# Nanobody design review: a putative transcriptional regulator from Pseudomonadota

The target was a putative transcriptional regulator from Pseudomonadota, and the sequence used may be one domain of it. The site combined a helix and nearby loops in the first half of the chain with the loops and helix near its C-terminus.

Target sequence: MNKNIDNNAKPCPLATSLSILGDKWTLLIIRDLIQGKRRYGDFASSDENIPTNILANRLKRLLEHELIAKQAYQTRPTRYEYVLTESGCELLPSIQALAKWGNDHFDCKQPPKWFFGLTIKELKNKE

Starting nanobody: EVQLLESGGGEVQPGGSLRLSCAASGFTFDGPEMSWYRQAPGKQREWVSIIVFFGATFYAESVKGRFTISRDNAKNTLYLQMSSLRAEDTAVYYCARPKSWFWYEQDEDDFYWGQGTLVTVKP

Co-folded model of the target and the binder:
Amino acid sequence: MNKNIDNNAKPCPLATSLSILGDKWTLLIIRDLIQGKRRYGDFASSDENIPTNILANRLKRLLEHELIAKQAYQTRPTRYEYVLTESGCELLPSIQALAKWGNDHFDCKQPPKWFFGLTIKELKNKE
Amino acid sequence: EVQLLESGGGEVQPGGSLRLSCAASGFTFDGPEMSWYRQAPGKQREWVSIIVFFGATFYAESVKGRFTISRDNAKNTLYLQMSSLRAEDTAVYYCARPKSWFWYEQDEDDFYWGQGTLVTVKP
């Protein structure tokens, strides 16, 4: 009989992704970043009405996992915005697949016309 | 106040080219996407092309490969280069900008619109 617990067991890839992304709000914030929202107020005004304490917490978690980065966009005074990292951009196909499944199975508001056609290359190639 | 002023329309033979411009004021191009729409006589306004914040461009199937949307952020100007024009491209062309960052399909009231510029492709 083996009583040892394998502390080195790797979780499955889905469980790993869900440990970072598996709440109501995190993928919606990434969706908004894919659209081009960059500033706290842009996210706070989303249709889903994310509570401010949750928004701040989720942005912090996305920063810690390096899915987004903070950068200055103005000097005098210095002001900051959030941008997707390359790792964050690589979530695009997953978000598109989940949105397509939802759209195919439920009555949903339609996303922007470009959403399903956007590629990772286009998202990473800003300009 | 936001203003959008289209220009560059005119008459052209089939297969010809035109370049439309949309001069914008009252905002900068660091916000929501910009787009072109058109309305043929007796028809509903239809989407033609869009350029999103990151610069990616998208087109209605009927114009893909023939039209190119672009922008010049320093001049606050949106462009539509039209080539290989066909009779069915005859329409008033409008540039448009959403009033806010919307994630869903918009009603016409959710946009700022220009007054339009007429493009006529001779039969």

Numbering is sequential along each chain and follows no antibody scheme. All structures and effects on binding were computed, not measured, and may be mistaken.

In the starting model, the binder's CDR2 lay against target I34, G36 and R38 and the stretch from W114 to E127. CDR3 reached target R31, Q35 to K37, D47 and the segment from K109 to F115. CDR1 touched target R38, while framework residues W47 and R71 met target K113 and E127, respectively.

## 1. F53Y

F53Y in CDR2 left the modelled interface essentially unchanged, and the starting design was kept. Tyrosine rested against target G36 and R38 as phenylalanine had, and added a hydrogen bond to R38, while binder F58 lost contact with target G117. The new bond may have done little more than replace one to water.

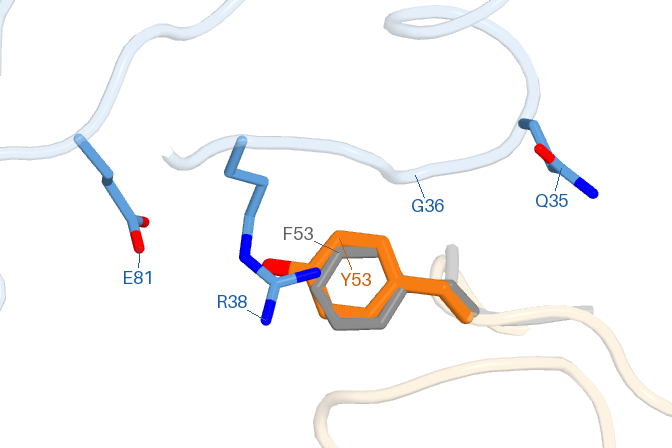
F53Y beside target Q35, G36 and R38, with the old side chain in gray, the new one in orange and target residues in blue. These views use one predicted model apiece and draw its polar contacts as dashes; the text counts only contacts that most of the models share.

## 2. D30Y + W103Q

With D30Y + W103Q, the modelled interface deteriorated sharply. The backbone of D30 in CDR1 had hydrogen-bonded to target R38, and W103 in CDR3 had nestled among target R31, Q35, P112, W114 and F115. The variant could not be placed reliably. Losing the broad indole ring was a plausible cause, although neither mutation was tested alone.

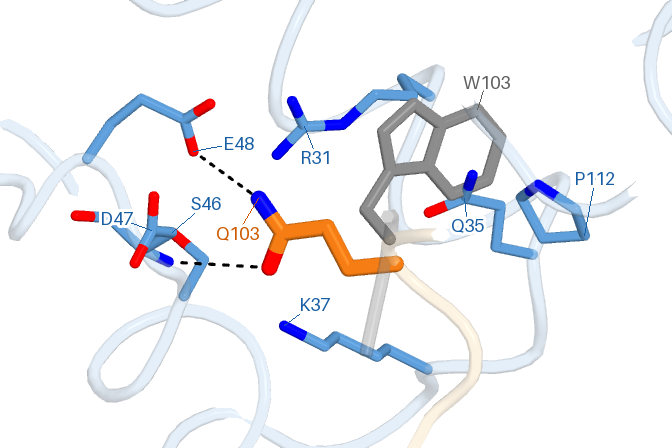
W103Q with target R31, Q35, D47 and P112.

## 3. F102S + W103I

The CDR3 pair F102S + W103I made the modelled interface deteriorate. Position 102 lost its backbone hydrogen bond to target Q35, and serine only grazed Q35 and P112. Isoleucine retained just Q35 from the tryptophan's partners, and binder W101 lost its own Q35 contact. Hydrophobicity alone seemed insufficient at 103, though the serine may have shared the cost.

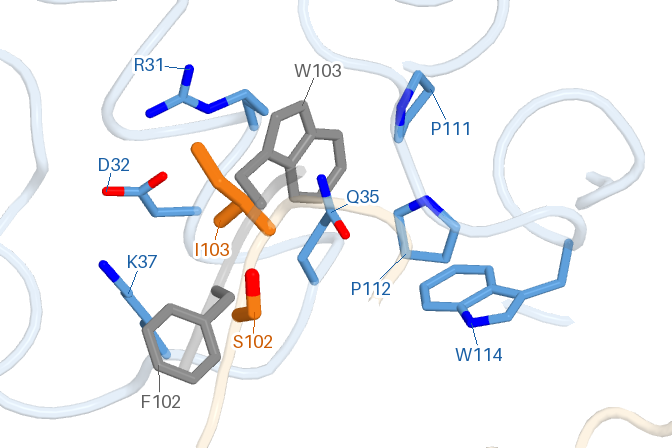
F102S and W103I with target R31, Q35, P112 and W114.

## 4. A56G + E105R

A56G + E105R caused a large deterioration in the modelled interface, leaving no dependable pose. A56 in CDR2 had touched target E122. E105 in CDR3 had formed a backbone-to-backbone hydrogen bond with target Q110 and a salt bridge with K113. Arginine would be expected to repel that lysine, while glycine removed a methyl group and may have loosened CDR2.

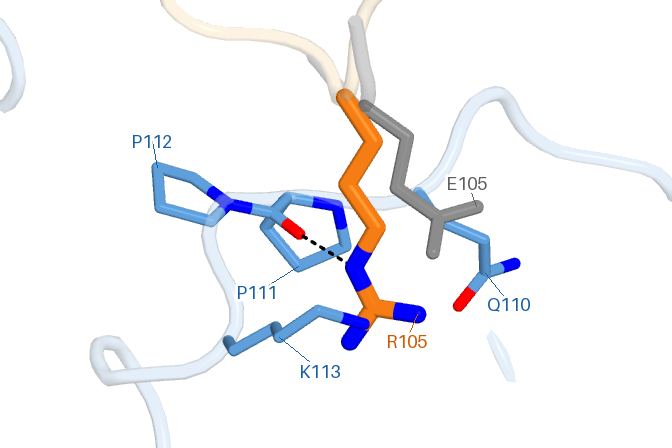
E105R alongside target Q110, P111, P112 and K113.

## 5. F58L

After F58L in CDR2, the modelled interface deteriorated. Phenylalanine had spanned target W114, G117 and L118, whereas leucine touched K113 and W114. The smaller, branched side chain apparently covered this patch less well than a flat ring.

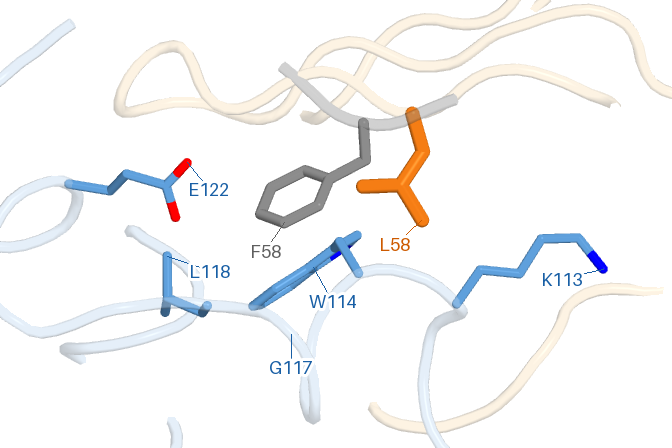
F58L near target K113, W114, G117 and L118.

## 6. E33S + W103T

E33S + W103T produced a severe deterioration in the modelled interface, and the binder's placement became uncertain. E33 in CDR1 had only skimmed target Q35 and W114, whereas W103 had bridged both parts of the site. The small threonine was therefore the likelier cause, but an effect of the serine could not be excluded.

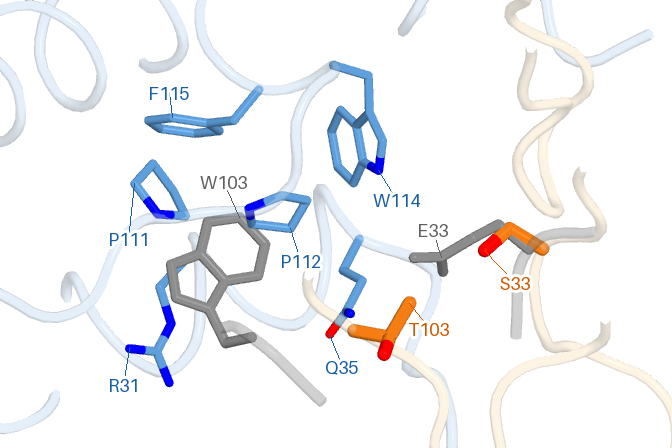
E33S and W103T laid onto the earlier design's pose, with target R31, Q35, P112 and W114.

## 7. F53L + E105H

Under F53L + E105H, the modelled interface deteriorated greatly. No trustworthy pose emerged, so only the old contacts offered clues. Leucine removed the aromatic ring beside target G36 and R38, and histidine removed the negative charge facing target K113. Either loss could have mattered.

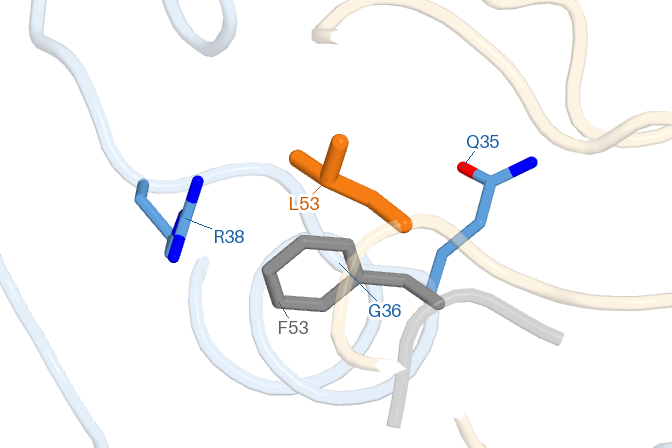
F53L beside target Q35, G36 and R38.

## 8. F53Y + W103Y

Combining F53Y + W103Y made the modelled interface deteriorate steeply, with no reliable placement. Since F53Y alone had been neutral, suspicion fell on W103Y or on the combination. Tyrosine's smaller ring and polar tip may have been a poor substitute for the indole between target R31 and the P112 to F115 segment.

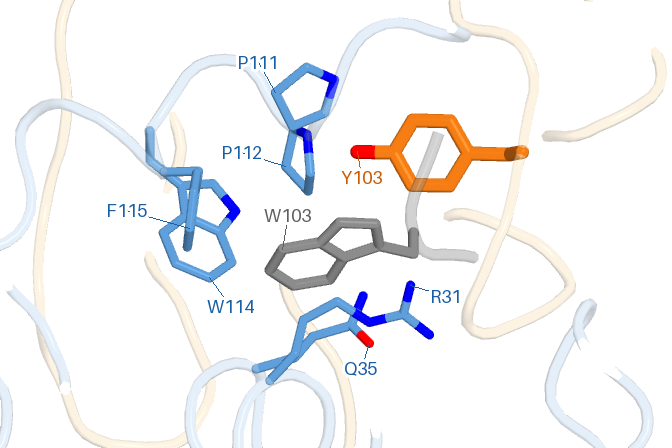
W103Y laid onto the earlier design's pose, with target R31, Q35, P112, W114 and F115.

## 9. F54N + Q106P

With F54N + Q106P, the modelled interface improved, and this variant became the best design so far. F54 in CDR2 had leaned on target I34, G36, L123 and K126 and shared a backbone hydrogen bond with E127. Asparagine instead hydrogen-bonded to the backbone of target E122, a suitable role for a small amide near the end of a helix.

Binder F53 shifted from target R38 to I34 and Q35, and the backbone hydrogen bond to Q35 passed from binder F102 to W103. Position 106 in CDR3 had no persistent target contact before or after, but proline may have restrained the loop, so neither mutation could take sole credit.

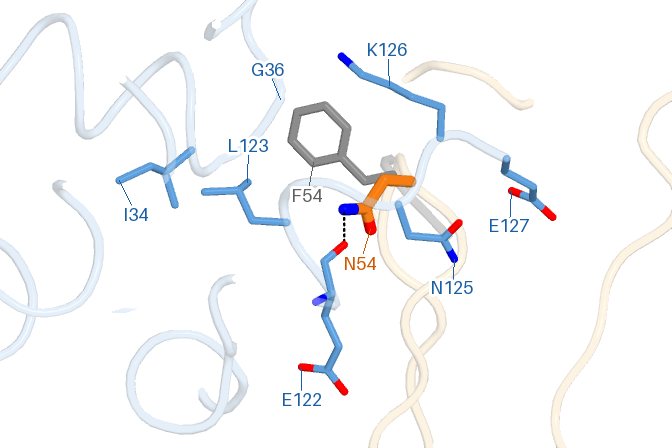
F54N among target I34, G36, E122, L123, K126 and E127.

## 10. A56V + F58M

Adding A56V + F58M left the modelled interface about level, and the pair was not kept. Valine preserved the contact with target E122 and added L118. Methionine, like leucine earlier, touched target K113 and W114 but gave up G117 and L118, and binder I50 lost contact with W114. A gain at one position may have offset a loss at the other.

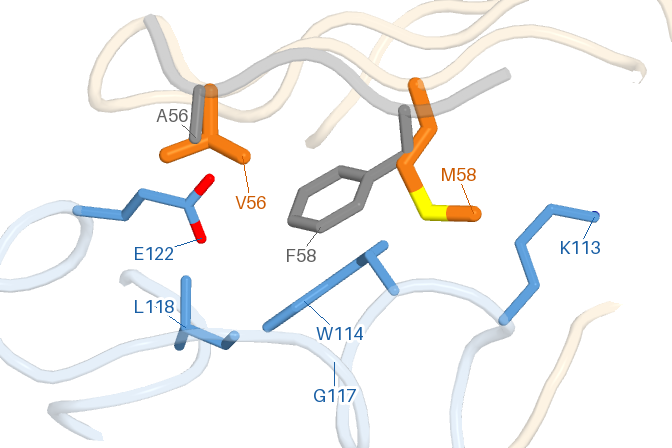
A56V and F58M with target K113, W114, L118 and E122.

## 11. F53Q + A56E

F53Q + A56E led to a major deterioration in the modelled interface, and no credible pose was found. Glutamine replaced the ring lying on target I34, Q35 and G36, while glutamate put a negative charge at a position facing target E122. Lost packing and charge repulsion were both reasonable explanations.

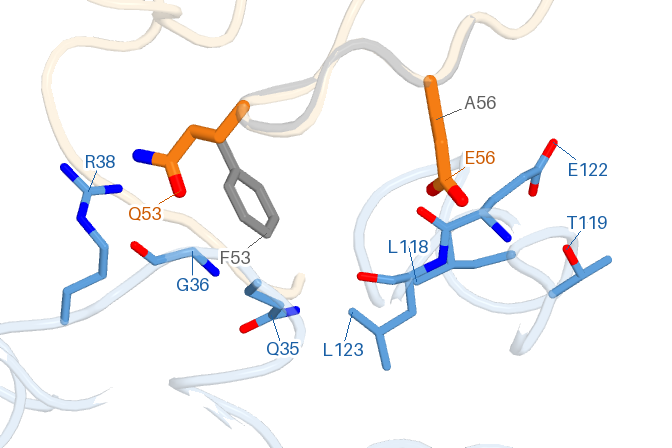
F53Q and A56E laid onto the earlier design's pose, with target Q35, G36, L118 and E122.

## 12. A56V

On its own, A56V improved the modelled interface and joined F54N + Q106P in the best design so far. Valine reached target N125 as well as E122. Binder N54 gained hydrogen bonds to the backbone of target L123 and N125, and binder F58 exchanged target G117 for E122. The modest extra bulk seemed to seat CDR2 better against the helix end, suggesting that F58M had cancelled this benefit in variant 10.

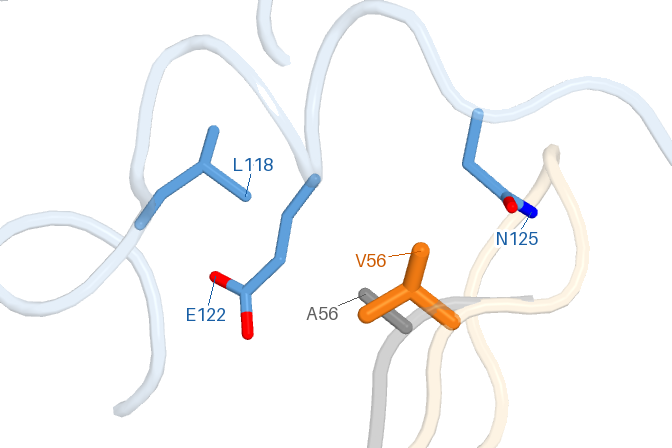
A56V near target L118, E122 and N125.

## 13. G31Q + G55N

When G31Q + G55N were introduced in CDR1 and CDR2, the modelled interface deteriorated. Neither new side chain held a lasting contact, although G55 had brushed target N125 and E127. Binder F53 and F58 gained some packing, but N54 lost its backbone hydrogen bond to target N125, and V56 also parted from N125. Glycine at 55 may have allowed a favorable turn, though G31Q could also have contributed.

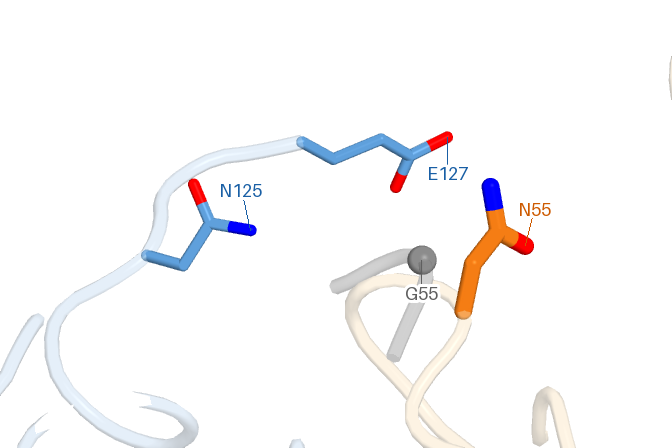
G55N next to target N125 and E127.

## 14. V56A + W103F

V56A + W103F brought a deterioration in the modelled interface. In the best design so far, W103 lay against target R31, D47 and K109, hydrogen-bonding to D47 and, through its backbone, to Q35. Phenylalanine, whose ring has no hydrogen-bond donor, touched R31, P112 and F115 instead. Alanine lost target N125, and binder N54 lost bonds to L123 and N125. Because V56A reversed an earlier gain, the cost of W103F itself remained unclear.

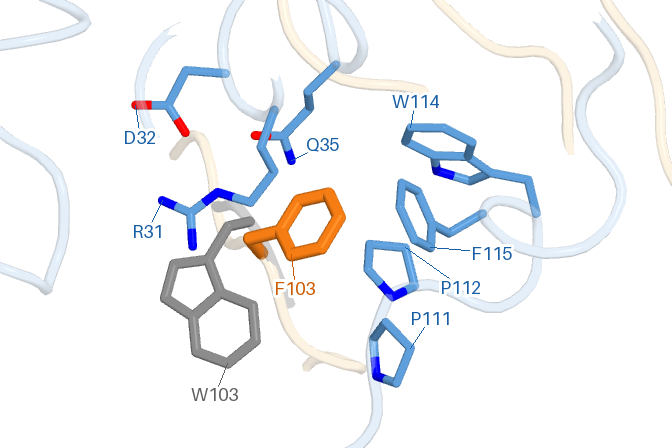
W103F with target R31, Q35, P112 and F115.

## 15. F53W + Y104H

With F53W + Y104H, the modelled interface deteriorated. Tryptophan kept the packing against target Q35 and G36 and hydrogen-bonded to the backbone of I34 and Q35. Histidine in CDR3 touched target K109 as tyrosine had. However, binder W103 lost its hydrogen bonds to target Q35 and D47, a disturbance that may have outweighed the new bonds and could have come from either mutation.

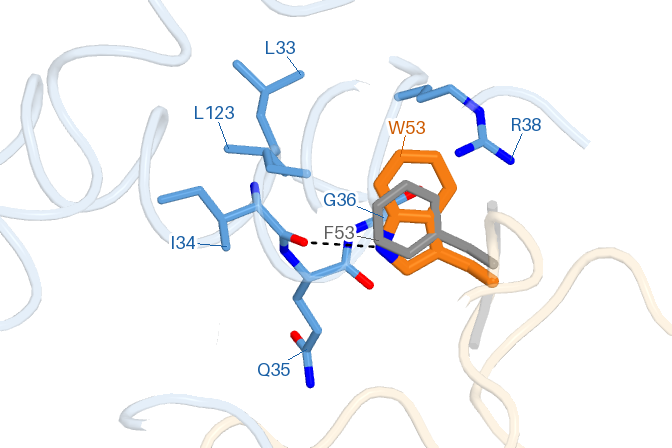
F53W beside target I34, Q35 and G36.

## 16. F58L

F58L, now made alongside N54, V56 and P106, caused the modelled interface to deteriorate sharply. Phenylalanine had contacted target W114 and E122, and leucine again settled on K113 and W114. Binder N54 also lost its hydrogen bonds to target L123 and N125. The penalty was larger than in variant 5, perhaps because the ring now helped hold that network in place.

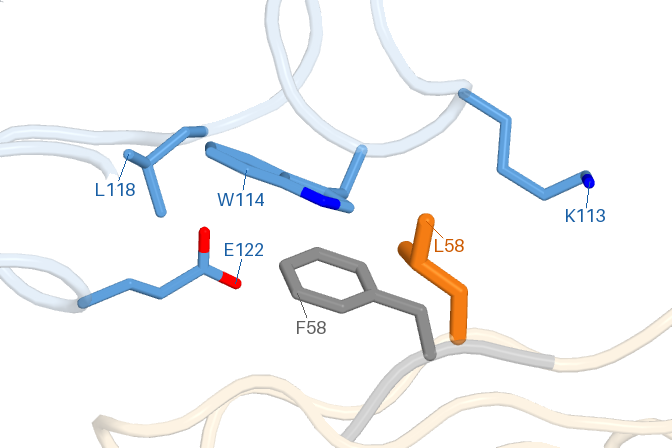
F58L near target K113, W114, L118 and E122.

## 17. V52I + F102Y

V52I + F102Y improved the modelled interface, and both mutations were kept. Isoleucine in CDR2 rested against target W114 as valine had. Tyrosine in CDR3 remained peripheral, lightly touching target P112 as well as Q35. Isoleucine may have filled the space beside W114 more closely, but the contacts did not clearly explain the gain.

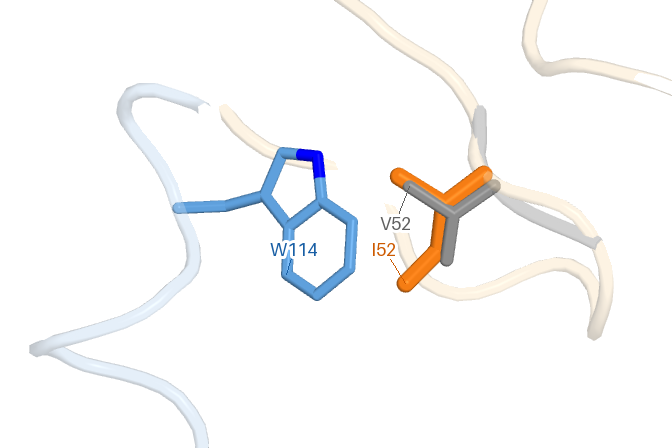
V52I against target W114.

## The resulting design

The best design overall was variant 17, carrying V52I + F54N + A56V + F102Y + Q106P. Its modelled interface was greatly improved over the start and was predicted with confidence.

Final nanobody: EVQLLESGGGEVQPGGSLRLSCAASGFTFDGPEMSWYRQAPGKQREWVSIIIFNGVTFYAESVKGRFTISRDNAKNTLYLQMSSLRAEDTAVYYCARPKSWYWYEPDEDDFYWGQGTLVTVKP

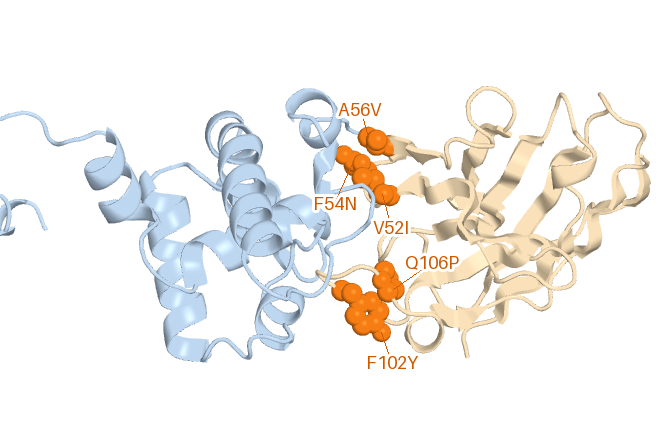
The whole final complex, with the target in pale blue, the binder in pale orange and side chains that differ from the start as orange spheres.

## What the predictions favored

In CDR3, the predictions favored tryptophan at 103, which offered a broad ring to target R31 and K109 and a hydrogen bond to D47. They also favored glutamate at 105, paired with target K113. Every variant that replaced either residue fared worse, although each carried a second mutation. Binder W101 and Y104 added aromatic packing, and framework W47 and R71 met target K113 and E127 as they had at the start.

In CDR2, the preferred arrangement placed hydrophobic I50, I52 and F58 around target W114, with a phenyl ring at 53 over target I34 to G36. A small amide at 54 hydrogen-bonded to the target backbone at E122, L123 and N125, supported by a compact valine at 56. The evidence was most direct for V56 and F58, since N54 arrived together with P106, and I52 with Y102.

The predictions argued against leucine, and probably methionine, at 58. With less certainty, they discouraged smaller residues at 103, loss of the negative charge at 105, an acid at 56, a non-aromatic residue or tryptophan at 53, and replacing the glycines at 31 and 55 together. The most promising binder for this site kept its aromatic anchors and charge pairs while fitting CDR2 closely to the end of the target's C-terminal helix.